# An antibody Fv against a YCII-related domain-containing protein

The binder covers a surface of the YCII-related domain-containing protein made of helices and their adjoining loops. Its heavy chain (HC) lies across an acidic helix, a small hydrophobic patch and a tryptophan, while its light chain (LC) reaches a neighbouring helix. All structures and binding effects described here are predicted by computer, not measured in a laboratory.

Target sequence: MRRDTKRSIMSRFLVLYRSAVSAAEQMATADPESGAESMKAWMDWAARAGDAIVELGSPTQSVAGGEPGSFIGGYSIMQADDLAGVTAALAEHPHRGWGGTIEILEMLEIPGM

Starting design: VH: QVQLQESGPGLVKPSETLSLTCTVSGFSRTIYVSHWVRQAPGKGLEWLGVIYKSGTTLYNTPFTSRLTISVDTSKNQFSLKLSSVTAADTAVYYCARSSTDGNYHWGQGTLVTVSS VL: EIVLTQSPDFQSVTPKEKVTITCRASQSVLYDLHWYQQKPDQSPKLLIKHASTLVSGIPSRFSGSGSGTDFTLTINSLEAEDAATYYCQQIESLHPTFGQGTKLEIK

Predicted complex (target, then binder):
């Protein structure tokens, strides 16, 4: 039996990094300079976001069941008090500047788990 | 210093194809998106489409049947072709480029007039 | 499509006064909203990125605020050179869109 409702003010969010360009397509055109630039931009963002990041995540490739033209190319797990907090932590995220979009899903707790 | 410059014919006849090229210099980012935007005289900005470094394109819905955007990375150029033009396509055409820092760099714009 | 509606369409303003321009999105764009200034016969110039971040080289009298659907561009102590048309742009969706513009003129 859990008694942490008072201390569970932090919600968790599944953050999906969507793009018109699939991960496979990006990798097919990748070069070392692009990889280094991407890594630096993501690490700089991660430093700014700090404790809001629960899991930085990894790149993903759609292999079944996805939506054509709007691929999920990666994810993060984040935490904040509410949507406004996670939205602020994602401000200036490098994914948007490249033309990608960010979808935010609140991870709901299942009672008794 | 980043510079974008549109080039191409300033006068195009109705029913023909409008063709423009954007040449990019001084751009050091290796992750970017390239845009075409236009502005009819006295009107607002209208996004036409984008091309990613990979060659993937996205077009604004009204233009999907007439618009082609392409890239030539060896020349640091990307191009726009708009087919079957009418007087309604008369506008200043801008190219632009954005990257991971959220900055947008705009060309100076070029007026294309569609007239007989 | 995400529609951006600016207010007002036009405003005649006095130098040194505070000016507020609003942009309302038809659905949440989070913080993914940019503000541009366009003077006659010039290309758009980025002022504010991501709702509130002032672009390097832009005077500090410009500021942006808001998130979600309601955004504000503020010019504190207007200067004569600020006469221009101002546009908001959202980049939340794969299909960026612009507001219809707000024209500021100096009295």

Numbering is sequential along each chain rather than by an antibody scheme, and residues without an HC or LC label belong to the target. Each mutant is compared with the parent, the best design so far.

## The heavy-chain loops

The first mutant has tyrosine in place of HC Thr100, in CDR-H3, and predicted affinity is about the same. Threonine rests against target Pro94. Tyrosine also reaches Glu37 and Ala41, but HC Ser99 loses its backbone hydrogen bond with Gly97. The gains and the loss may cancel, and the parent stays.

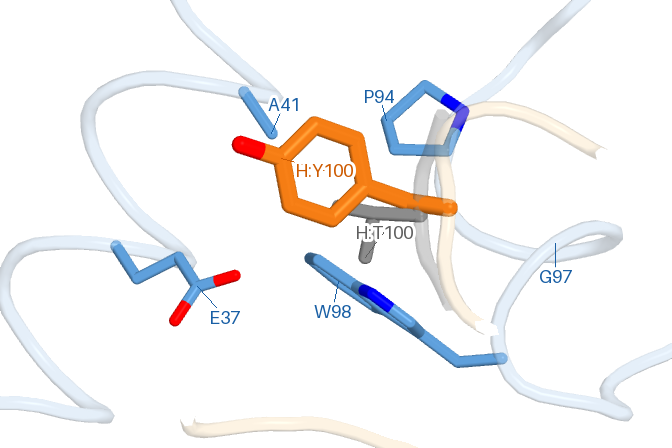
Tyrosine (orange) in place of HC Thr100 (gray), with target Glu37, Ala41 and Pro94 among the residues in blue. Throughout, dashed lines are the polar contacts of just the one model drawn; the description keeps to bonds found in a majority of the models.

Serine in place of HC Ile31, in CDR-H1, lowers predicted affinity. Isoleucine nestles among target Ser34, Glu37, Ser38 and Trp98, and a small polar side chain probably cannot fill that space. The mutant cannot be placed reliably on the target, so its contacts are unknown. Isoleucine is kept.

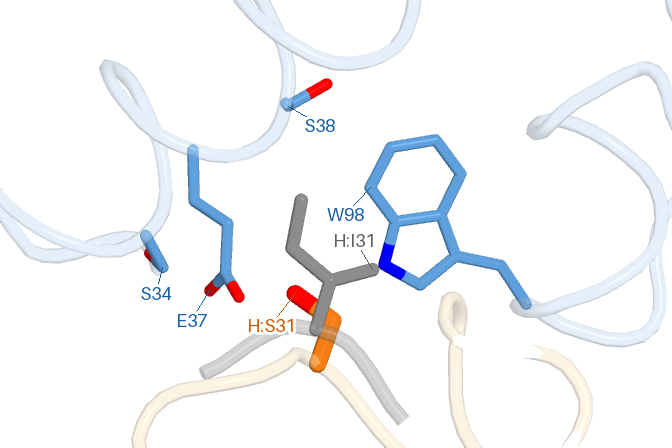
Serine in place of HC Ile31, with target Ser34, Glu37, Ser38 and Trp98.

With asparagine in place of HC Thr30 in CDR-H1 and leucine in place of HC Thr56 in CDR-H2, predicted affinity is far lower. In the parent, HC Thr30 hydrogen-bonds to target Glu33, Ser34 and Glu37, while HC Thr56 bonds to Glu25 and touches Val21. No dependable structure emerges for the pair, and either swap could be responsible. Both are dropped.

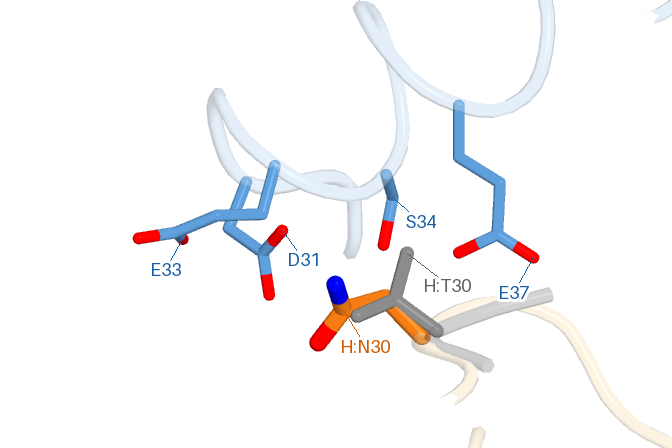
Asparagine in place of HC Thr30, with target Asp31, Glu33, Ser34 and Glu37.

Lysine in place of HC Leu58 in CDR-H2, together with asparagine in place of LC Ser93 in CDR-L3, leaves predicted affinity much as it was. Lysine lies against target Ala20 as leucine does, plausibly through its hydrocarbon stem, and either LC residue only grazes Thr101. Elsewhere, LC His50 gains contact with Ala91 and HC Thr30 loses a hydrogen bond to the Ser34 backbone. Neither swap is kept.

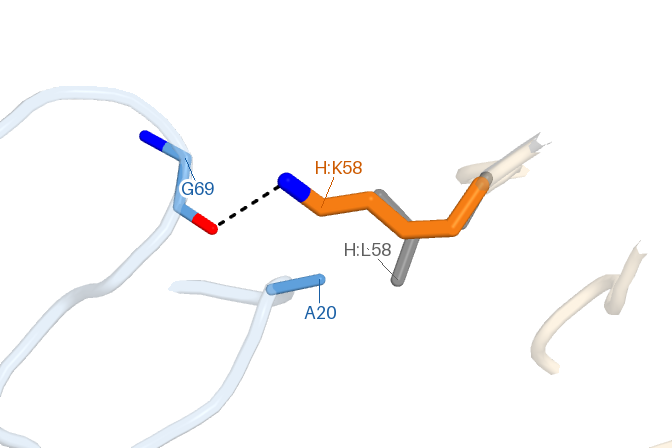
Lysine in place of HC Leu58, with target Ala20 and Gly69.

Methionine in place of HC Thr56 gives far lower predicted affinity. Threonine offers a hydroxyl to target Glu25 and a compact surface to Val21, whereas methionine is longer and has no hydroxyl. Its position in the complex is uncertain, but a need for a short hydrogen-bond donor would fit both this result and the earlier pair containing leucine. Threonine stays.

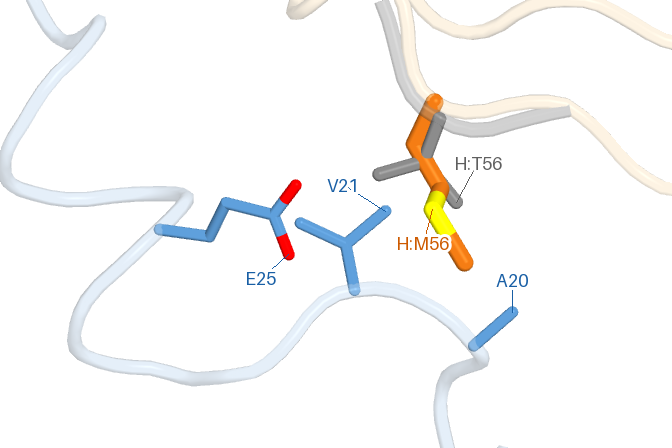
Methionine in place of HC Thr56, with target Ala20, Val21 and Glu25.

For glutamine in place of HC Tyr52, also in CDR-H2, predicted affinity is far lower. The tyrosine lies against target Ala20, Val21 and Trp98 and hydrogen-bonds to the Gly99 backbone. Glutamine can form hydrogen bonds but probably cannot replace the ring's broad surface, although the modelled complex is too uncertain to show this. The swap is discarded.

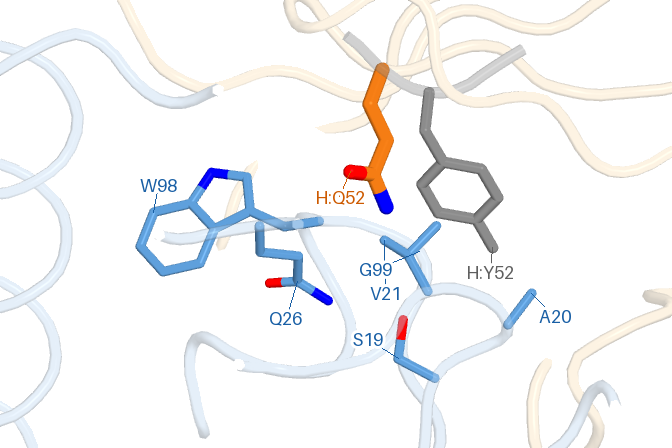
Glutamine in place of HC Tyr52, with target Ala20, Val21, Trp98 and Gly99.

## CDR-L3 and CDR-H1

Isoleucine in place of LC Glu92, in CDR-L3, makes little difference to predicted affinity. Glutamate only brushes target Arg96, Thr101 and Ile102, and isoleucine only Thr101, so the charge seems to contribute little. HC Tyr52 loses contact with Trp98 and HC Thr100 with Pro94, at no evident cost. The parent is unchanged.

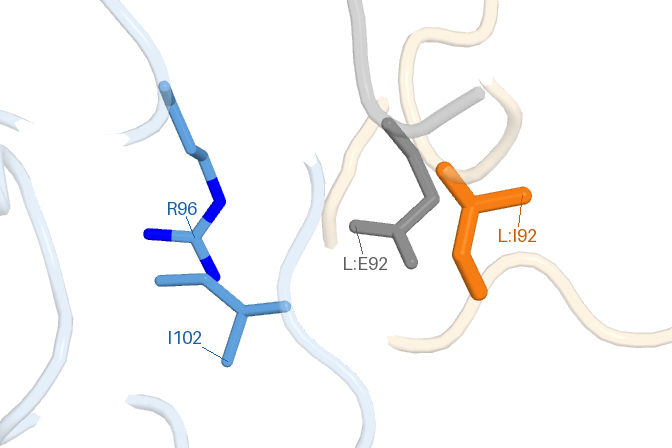
Isoleucine in place of LC Glu92, with target Arg96 and Ile102.

A CDR-H1 mutant with phenylalanine in place of HC Ile31 and histidine in place of HC Val33 has lower predicted affinity. Both original side chains are aliphatic and lean on target Trp98. Two rigid rings may crowd it, but there is no trustworthy structure to check, and the effects cannot be separated. Neither goes forward.

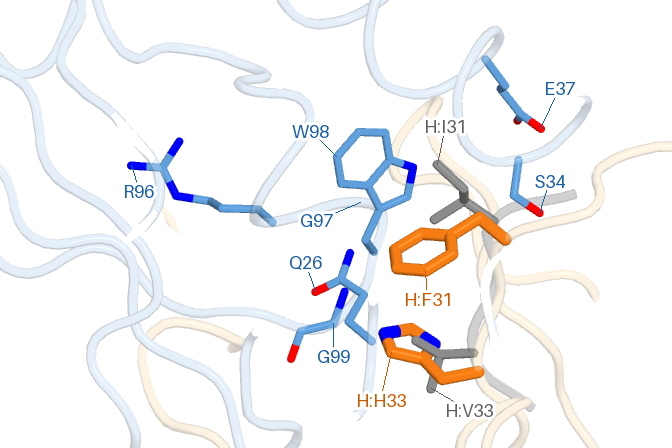
Phenylalanine in place of HC Ile31 and histidine in place of HC Val33, with target Ser34, Glu37 and Trp98.

## CDR-H3 and the surrounding loops

With glycine in place of HC Thr100, predicted affinity is far higher. Threonine's packing against target Pro94 gives way to glancing contact with Pro94, Gly97 and Trp98. LC His50 gains a hydrogen bond to the Ala91 backbone, while HC Tyr52 loses contact with Trp98 and HC Ser99 loses its bond to Gly97. These contacts do not explain so large a gain; perhaps glycine lets the loop settle with less strain. This mutant becomes the parent.

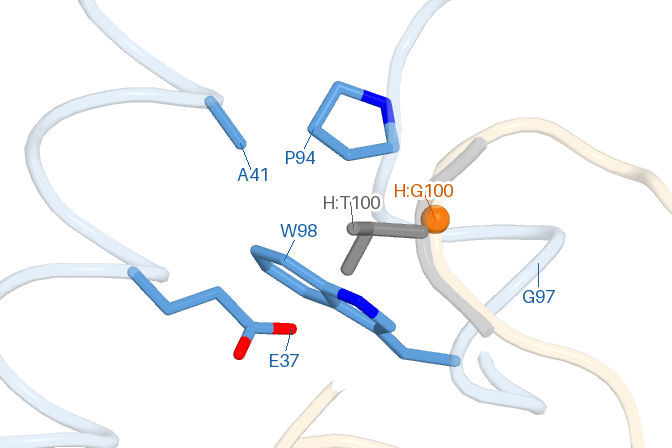
Glycine in place of HC Thr100, with target Pro94, Gly97 and Trp98.

Arginine in place of HC Ser99, next door, lowers predicted affinity. Serine skims target Glu37, Gly97 and Trp98, and arginine only the latter two. HC Thr30 and HC Lys53 even gain hydrogen bonds to Ser34, so the contacts leave the decline unexplained. A positive charge without a partner may be costly here. Serine is retained.

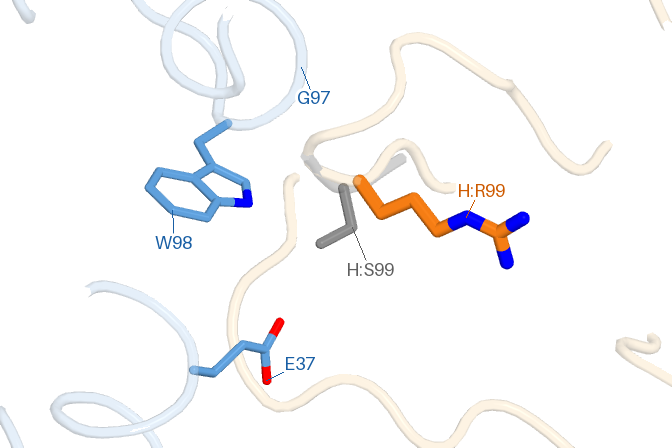
Arginine in place of HC Ser99, with target Glu37, Gly97 and Trp98.

Tryptophan in place of LC Leu94, in CDR-L3, leaves predicted affinity roughly level. Leucine touches target Thr101, and tryptophan spreads further, onto Arg18, Ser19, Ala20 and Ser70. A wider footprint need not improve a design, perhaps because covering polar groups also takes away their water. Leucine stays.

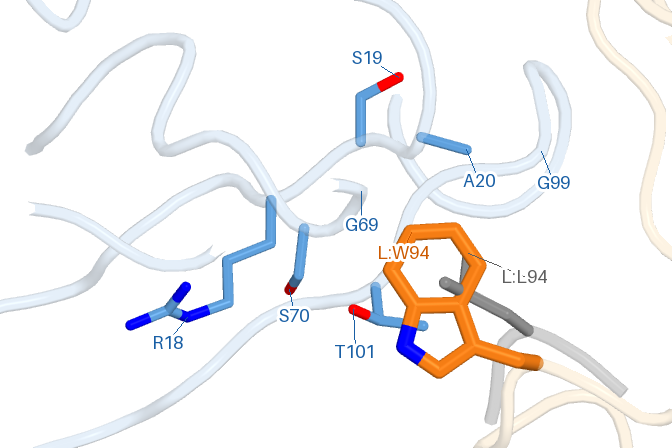
Tryptophan in place of LC Leu94, with target Arg18, Ser19, Ala20, Ser70 and Thr101.

With glutamine in place of HC Gly100, predicted affinity is about the same. Where glycine makes little contact, glutamine meets target Ala41, Pro94 and Trp98, and both it and HC Ser99 hydrogen-bond to Trp98. Small size alone therefore cannot explain glycine's advantage over threonine. The loop may prefer a flexible residue to branched threonine or a rigid tyrosine ring. The parent keeps glycine.

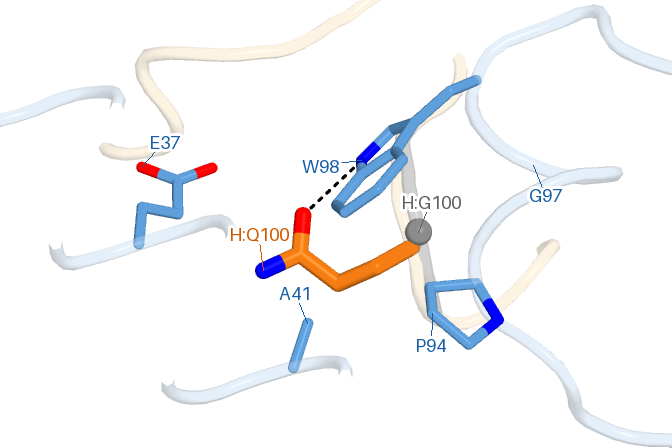
Glutamine in place of HC Gly100, with target Ala41, Pro94 and Trp98.

Combining leucine in place of HC Ile31 with tyrosine in place of HC Ser99 brings no clear change in predicted affinity. Leucine reproduces isoleucine's contacts with target Ser34, Glu37, Ser38 and Trp98, as suits a similar aliphatic side chain. Tyrosine, like serine, hardly engages Gly97 or Trp98. Unless the swaps offset each other, this suggests that bulk was not arginine's problem. Neither is adopted.

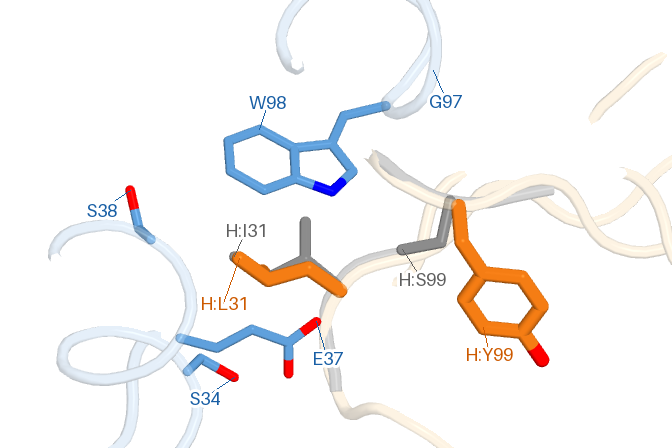
Leucine in place of HC Ile31 and tyrosine in place of HC Ser99, with target Ser34, Glu37, Ser38, Gly97 and Trp98.

Leucine in place of LC Tyr31, in CDR-L1, raises predicted affinity. Both residues sit against target Thr87 and Ala88, whose small side chains may suit a more compact hydrophobic partner. Hydrogen bonds also appear from HC Thr30 and HC Lys53 to Ser34, and between the backbones of HC Ser99 and Gly97, so the cause may not be local. The swap joins the parent.

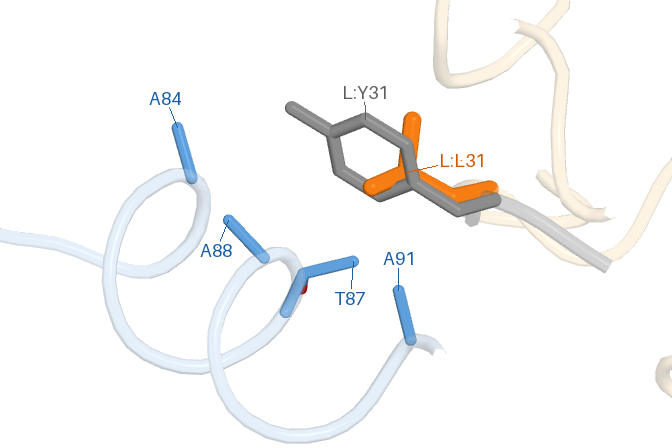
Leucine in place of LC Tyr31, with target Ala84, Thr87, Ala88 and Ala91.

With asparagine in place of HC Ser98 and serine in place of HC Gly102, both in CDR-H3, predicted affinity is higher. Asparagine preserves the hydrogen bond to the target Gly97 backbone, and the new serine just reaches Gly97, where glycine had no lasting contact. Hydrogen bonds form from HC Ser99 to Trp98 and from LC Thr53 to Glu92, while those gained in the previous mutant disappear. Neither swap can be credited alone, and both are carried forward.

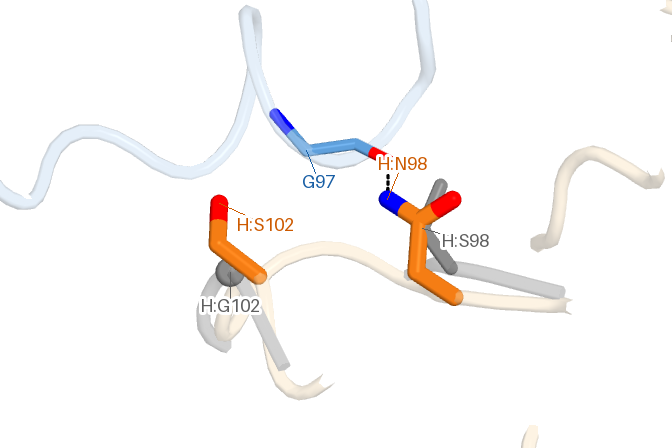
Asparagine in place of HC Ser98 and serine in place of HC Gly102, with target Gly97.

## The whole interface

The best design of the series carries HC Asn98, HC Gly100, HC Ser102 and LC Leu31. Its predicted affinity is far higher than the starting design's, and its interface is modelled with confidence.

Final design: VH: QVQLQESGPGLVKPSETLSLTCTVSGFSRTIYVSHWVRQAPGKGLEWLGVIYKSGTTLYNTPFTSRLTISVDTSKNQFSLKLSSVTAADTAVYYCARNSGDSNYHWGQGTLVTVSS VL: EIVLTQSPDFQSVTPKEKVTITCRASQSVLLDLHWYQQKPDQSPKLLIKHASTLVSGIPSRFSGSGSGTDFTLTINSLEAEDAATYYCQQIESLHPTFGQGTKLEIK

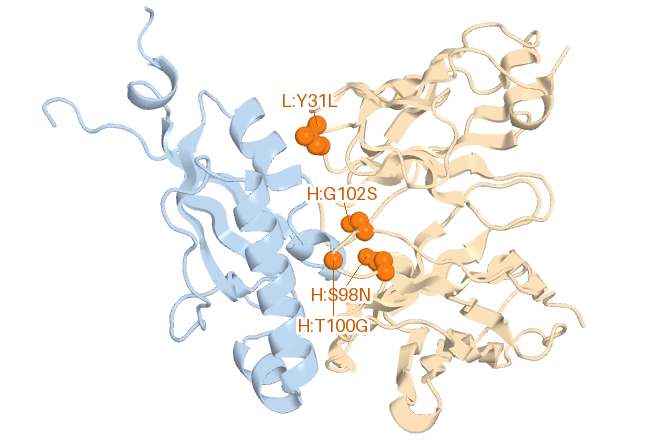
The final complex, with the target in pale blue, the binder in pale orange and side chains that differ from the start as orange spheres.

The predictions favor conserving CDR-H1 and CDR-H2: a medium aliphatic side chain at HC 31 against target Trp98, tyrosine at HC 52 over Ala20 and Val21, and a short hydrogen-bond donor at HC 56 for Glu25. HC Thr30 and HC Val33 also make contacts, though neither is varied alone. Salt bridges from HC Lys53 to Asp31 and from LC Asp32 to Arg96 persist, but their contribution is untested.

Around this core, the predictions favor flexible glycine or glutamine at HC 100, leucine at LC 31, and the pairing of HC Asn98 with HC Ser102. They disfavor serine at HC 31, paired rings at HC 31 and HC 33, glutamine at HC 52, long hydrophobic residues at HC 56 and arginine at HC 99. Simply reaching more of the target with a large aromatic, at HC 100 or LC 94, brings no predicted gain.